# Designing a minibinder for a phage tail assembly protein

The target is a phage tail assembly protein from Spirochaetales, or possibly one domain of it: MKTFYLKHPVSLGERTITELTLQDPHVRHLMRTDAYGVNTIAADVALCSALSGESEALLANLHIEDWALIRVELQKIYAVFFGVKAEMENNADEQNPTKAAD

The starting binder has 87 residues: SEDEREIERILRRFRKRARKRVRKIRRLAKRLPPEEERDALILARVIVKFAEGFAAGSGDPEIARQYTDGGVKLLDAVIEAIEKALA

The predicted pose of the binder on its target:
């Protein structure tokens, strides 16, 4: 569970939120992304909607400064789901110490 | 580049490994209650889609290998869960 305190509150209709809480991820949350392509904003918004309980329409109004922080958390969730330990930072992985590139 | 060619080889191998497992999942899931069958098929589809897409977009053969190996392990876990439910 992780809470983001929005720098830019976001509204849709009468609903305004000043913070967004992502619940602990379960497999069923990832299943909500079935309709969308991978590496798309739509898939990320769908996952965020599943984890927060907020509508995709409200989340589409998030300011990009707030979205950037939330997206980092979503990327960690994807990596955990597949058991990937390198978080796209290209760290030297000890599980492949015999790579001959030198 | 050589990295791009290696990632393509990783993806081709993954597609073969995944197709084999997805066919098995479809066959086994037919024996589950309809709601559980639906969930198993959605999960398999999501696993393949994200493993392939993240590997293809990684730019790094080691990362691509991790995502595709992870995807295969997850597909095997789905098969095992279905077999246990049917036992």
């Amino acid at each position: 569970m992780k809470t983001f305190y929005l720098k830019h509150p976001v509204s849709l209709g009468e609903r305004t939120i000043t913070e967004l809480t992502l619940q602990d991820p379960h497999v069923r949350h990832l299943m909500r992304t079935d309709a969308y392509g991978v590496n798309t904003i739509a898939a990320d918004v769908a996952l965020c909607s599943a984890l927060s309980g907020e509508s995709e329409a409200l989340l589409a109004n998030l300011h990009i400064e707030d979205w950037a922080l939330i997206r980092v958390e979503l990327q960690k969730i994807y990596a955990v789901f597949f058991g990937v330990k390198a978080e796209m930072e290209n760290n030297a992985d000890e599980q492949n110490p015999t790579k001959a590139a030198d | 580049s050589e990295d791009e060619r290696e990632i393509e080889r990783i993806l081709r191998r993954f597609r073969k490994r995944a197709r084999k497992r997805v066919r098995k999942i479809r066959r086994l899931a037919k024996r589950l209650p309809p709601e559980e069958e639906r969930d198993a098929l959605i999960l398999a589809r999501v696993i393949v889609k994200f493993a392939e897409g993240f590997a293809a977009g990684s730019g790094d053969p080691e990362i691509a290998r991790q995502y595709t190996d992870g995807g295969v392990k997850l597909l095997d876990a789905v098969i095992e869960a279905i077999e246990k439910a049917l036992a």

The binder's second and third helices face two stretches of the target. One runs from helical V27, M31 and D34 into a loop carrying Y36 and V38. The other presents the aromatic Y78, F81 and F82, followed by V84. All structures and outcomes here come from computation, not from measurements of binding.

## The aromatic patch and its edges

What does F to L at binder position 54, in helix 2, do?

Result: Computed binding goes up. Phenylalanine lay against target V38, N39 and Y78, whereas leucine touches Y78 and F82. The smaller, branched side chain may fit these rings better. This mutant becomes the running best.

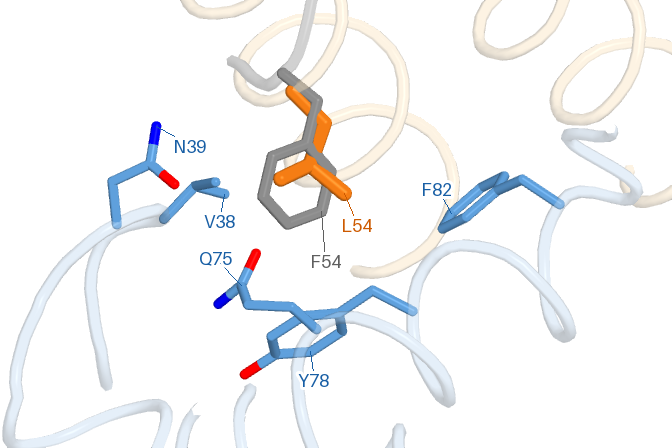
F to L at 54 near target V38, Y78 and F82, with the old side chain gray, the new orange and the target blue. Each close-up shows one of several predicted models, with close polar atoms joined by dashes; the text follows the consensus of the predictions, so the two can differ.

What if L to F at position 54 accompanies Y to I at position 67, in helix 3?

Result: The mutant ranks far lower. F54 regains target V38 and N39, while I67 keeps F82 and V84 but loses A79. Phenylalanine was already the less favored residue at 54, and losing the broad tyrosine ring may add to the cost.

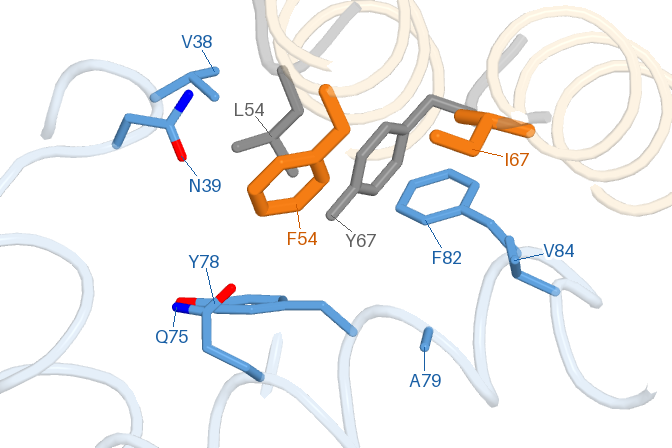
L to F at 54 and Y to I at 67 near target Y78, A79, F82 and V84.

How does I to V at position 47, in helix 2, fare?

Result: The ranking holds about steady. Both side chains only graze target F82, so one carbon fewer probably matters little. The running best keeps isoleucine.

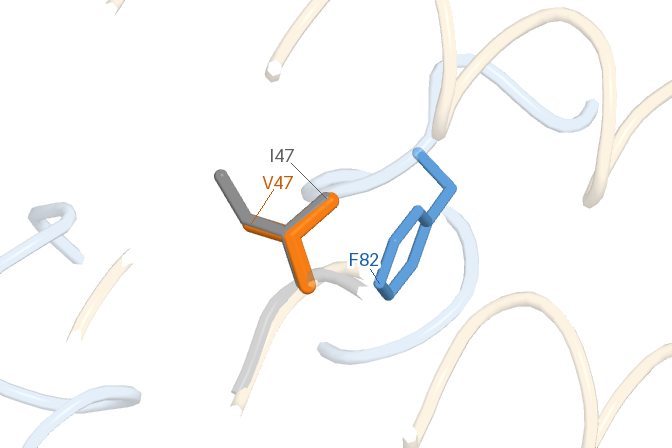
I to V at 47 beside target F82.

And L to Y at position 74, in helix 3?

Result: This replacement is predicted to diminish binding. Tyrosine retains leucine's contacts with target F81 and F82 and adds a hydrogen bond to the F81 backbone. The contacts do not explain the decline, and L74 stays.

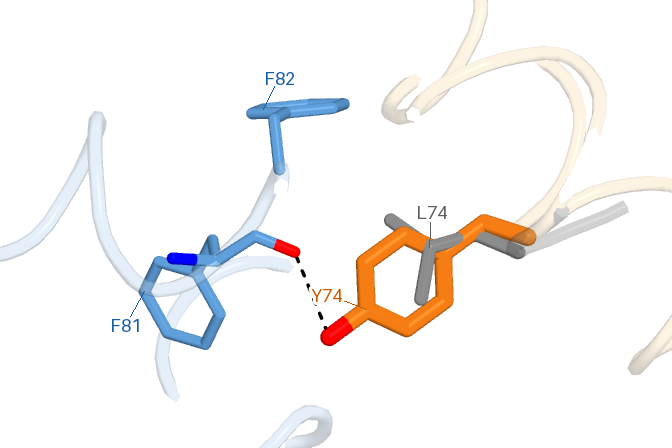
L to Y at 74 beside target F81 and F82.

What comes of L to F at position 54 with Q to M at position 66, in helix 3?

Result: Computed binding goes down. F54 trades target F82 for V38 and N39. Methionine still touches V84 but cannot make glutamine's hydrogen bond to the K85 backbone. Either replacement could contribute, and neither is kept.

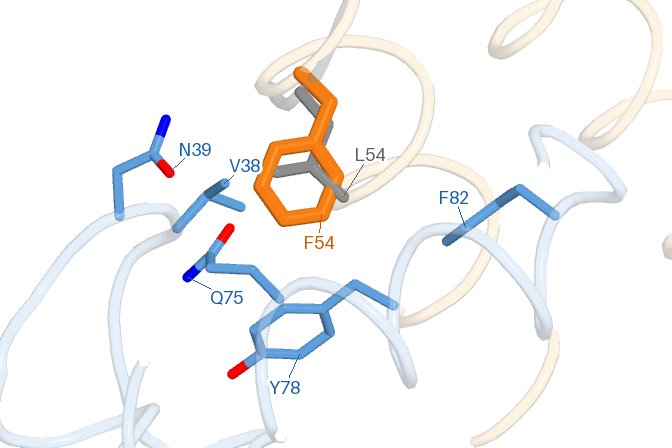
L to F at 54 near target V38, N39, Y78 and F82.

Does G to A at position 57, in helix 2, make a difference?

Result: Predicted binding is essentially unchanged. Glycine has no consistent contact, and alanine's methyl merely brushes target N39, suggesting a peripheral position. Glycine remains.

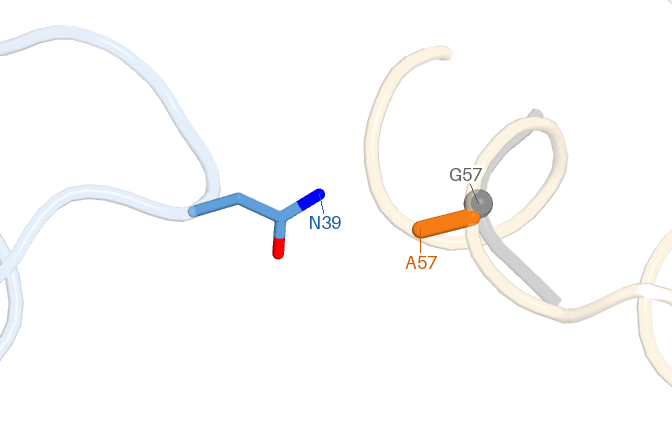
G to A at 57 beside target N39.

## Along both stretches of the site

What happens with V to K at position 46, in helix 2?

Result: By the model, the mutant is much less likely to bind. Valine nestles against target L30 and D34, but with lysine no reliable complex emerges. Although D34 offers an opposite charge, a long, charged side chain probably fits this close packing poorly.

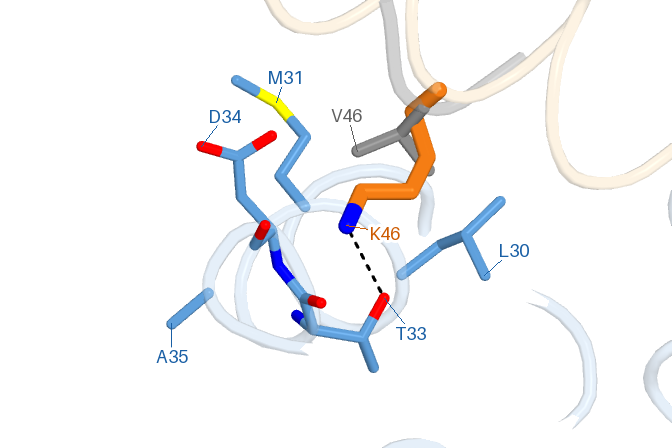
V to K at 46 near target L30, M31 and D34.

How about Y to M at position 67?

Result: The ranking drops sharply. Tyrosine spans target A79, F82 and V84, while the methionine mutant cannot be placed with confidence. A flexible chain may be a poor substitute for a flat ring, so Y67 stays.

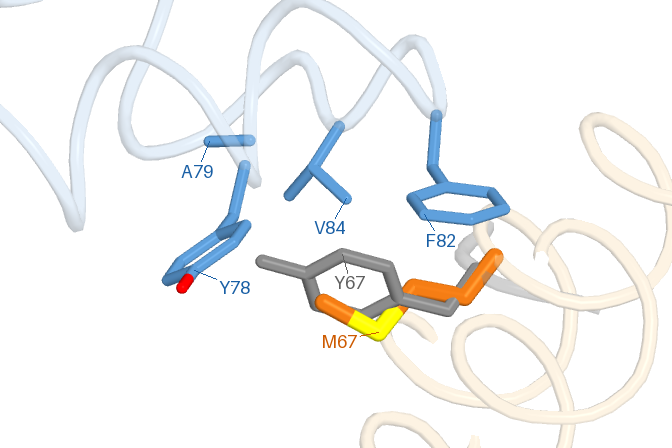
Y to M at 67 near target A79, F82 and V84.

What follows from F to H at position 50, in helix 2, with G to A at position 71, in helix 3?

Result: The pair is predicted to boost binding. Histidine keeps phenylalanine's contacts with target L30, Y78 and F82, loses V38, and now hydrogen-bonds to T33. Alanine rests on F82, which glycine scarcely reached, and generally stabilizes helices. Binder I63 also meets target E87. The credit cannot be divided, and both replacements enter the running best.

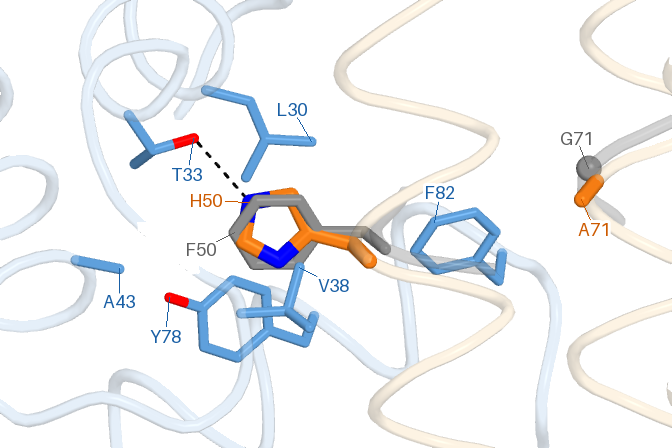
F to H at 50 and G to A at 71 near target L30, T33, Y78 and F82.

What about A to K at position 51, in helix 2?

Result: Computed binding falls steeply, and the model finds no trustworthy arrangement. Alanine sits directly against target F82, where lysine's bulk and charge would probably be hard to bury. A51 is retained.

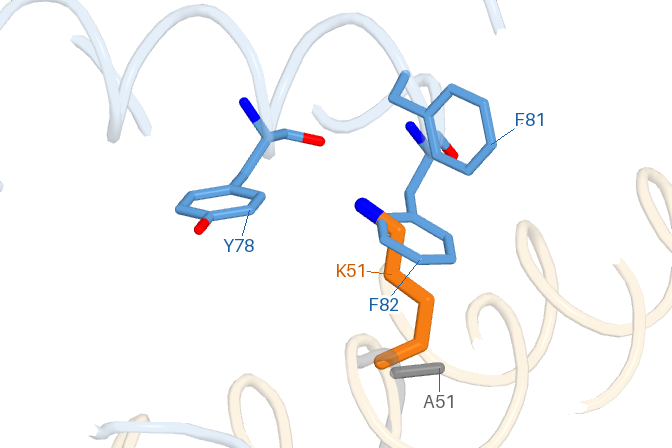
A to K at 51, laid onto the earlier design's pose, near target Y78, F81 and F82.

## Around target D34 and the adjoining loop

How do I to H at position 42 and K to W at position 49, both in helix 2, fare?

Result: This mutant ranks much lower. H42 keeps isoleucine's contacts and adds hydrogen bonds to target D34 and the M31 backbone. W49 lies against target Y36 and V38 but loses lysine's salt bridge to D34 and its backbone bonds to D34 and Y36. Those losses may outweigh the gains, though neither replacement is tested alone. Both are dropped.

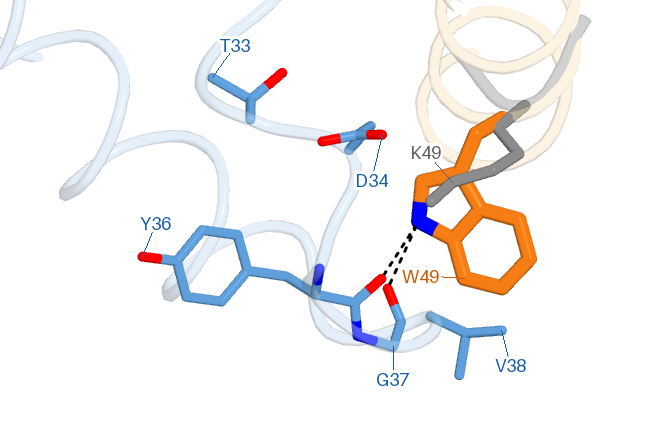
K to W at 49 near target D34, Y36 and V38.

What does H to R at position 50 do?

Result: Computed binding rises sharply. Arginine gives up target L30 but keeps Y78, F82 and the T33 hydrogen bond, and adds bonds to the backbone of T33, Y36 and G37. Its length plausibly lets it lie along the rings while its tip donates hydrogen bonds to the loop. Binder R45 and K49 also settle against target D34. R50 joins the running best.

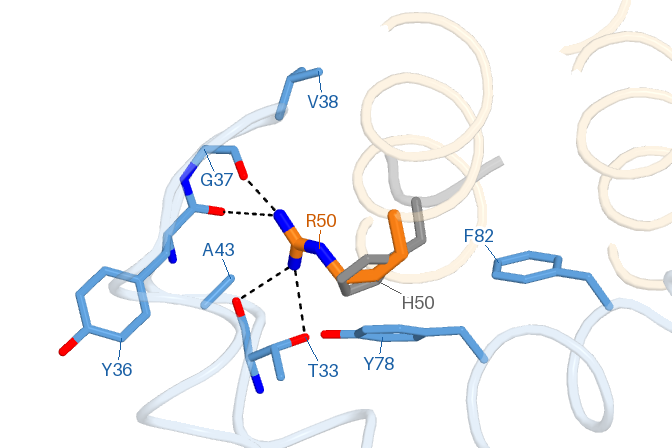
H to R at 50 near target T33, Y36, G37, Y78 and F82.

What if L to I at position 43, in helix 2, comes with R to N at position 50?

Result: The model makes binding far less likely. I43 keeps target V27 and adds M31, but N50 touches only F82, losing all of arginine's hydrogen bonds. Asparagine is polar yet probably too short, although isoleucine's share is unknown. Neither is adopted.

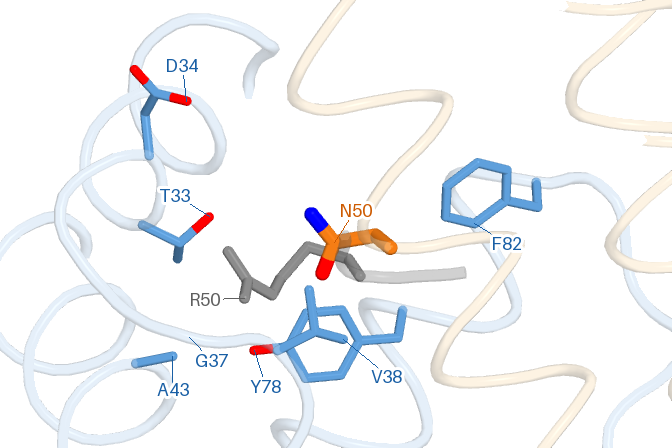
R to N at 50 near target T33, G37, Y78 and F82.

And R to H at position 50 with L to A at position 74?

Result: A large fall in computed binding follows. Histidine bonds to target T33 but misses the loop backbone, and alanine loses leucine's hold on F81 and F82. Histidine already ranked far below arginine, so any cost of trimming L74 is unclear. The running best stands.

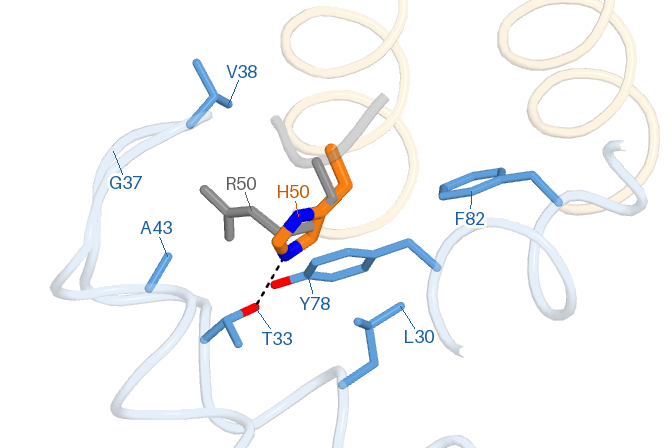
R to H at 50 near target T33, G37, Y78 and F82.

## Target F82, with a return to D34

With R50 and A71 present, how does Y to M at position 67 fare?

Result: It ranks lower. Methionine touches target F82 and V84 but loses tyrosine's contacts with Y78 and A79, while binder I63 gains target M88. The penalty is milder than before, perhaps because the other contacts now hold the complex better. Tyrosine stays.

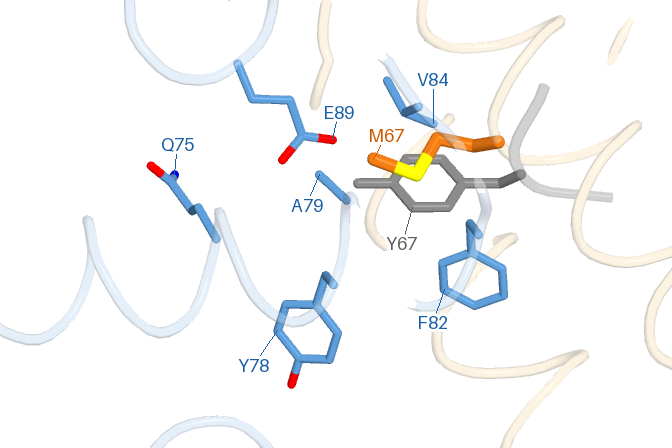
Y to M at 67 near target Y78, A79, F82 and V84.

What comes of R to Y at position 45, in helix 2, with A to I at position 51?

Result: The pair is predicted to diminish binding greatly, and no dependable complex is modelled. Tyrosine cannot form arginine's salt bridge to target D34, and isoleucine may crowd target F82 where alanine fitted. Either could be responsible, and neither is kept.

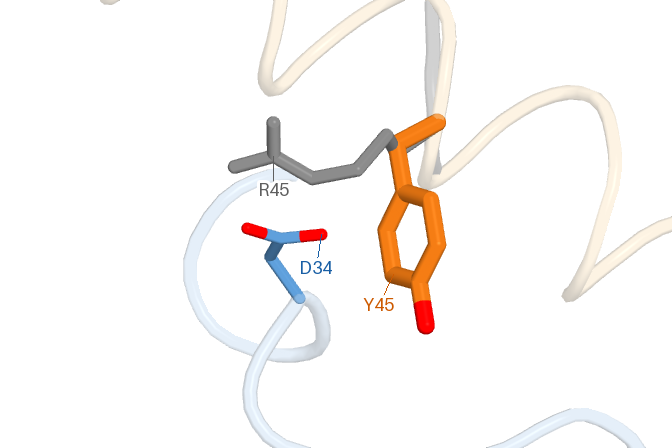
R to Y at 45, laid onto the earlier design's pose, beside target D34.

## What the target wants

The overall best carries F to R at position 50, F to L at position 54 and G to A at position 71. It ranks far above the start, with a confidently predicted interface: SEDEREIERILRRFRKRARKRVRKIRRLAKRLPPEEERDALILARVIVKRAEGLAAGSGDPEIARQYTDGAVKLLDAVIEAIEKALA

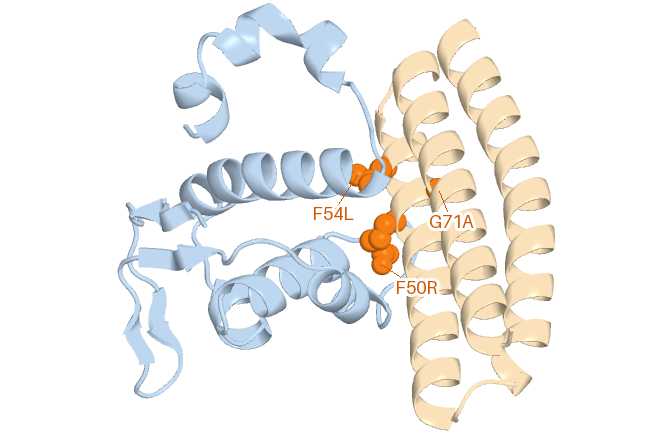
The whole final complex, with the target pale blue, the binder pale orange and side chains that differ from the start as orange spheres.

The predictions favor surrounding target F82 and its neighbors with well-fitted side chains: a small alanine at binder position 51, leucines at 54 and 74, and a broad tyrosine at 67. Alanine at 71 adds contact, though its own benefit is untested.

Across the site, they favor arginine at binder position 50, linking the target's aromatic patch to the backbone of T33, Y36 and G37. Binder V46 supplies compact packing, while R45 and K49 pair with target D34 and Q66 bonds to the target K85 backbone. These last three were only replaced in pairs, so their importance is less certain.

The predictions argue against lysine at binder positions 46 and 51, shorter residues at 50, phenylalanine at 54, methionine at 67 and tyrosine at 74. Small changes at 47 and 57 make little difference, and an extra hydrogen bond does not by itself ensure a higher rank.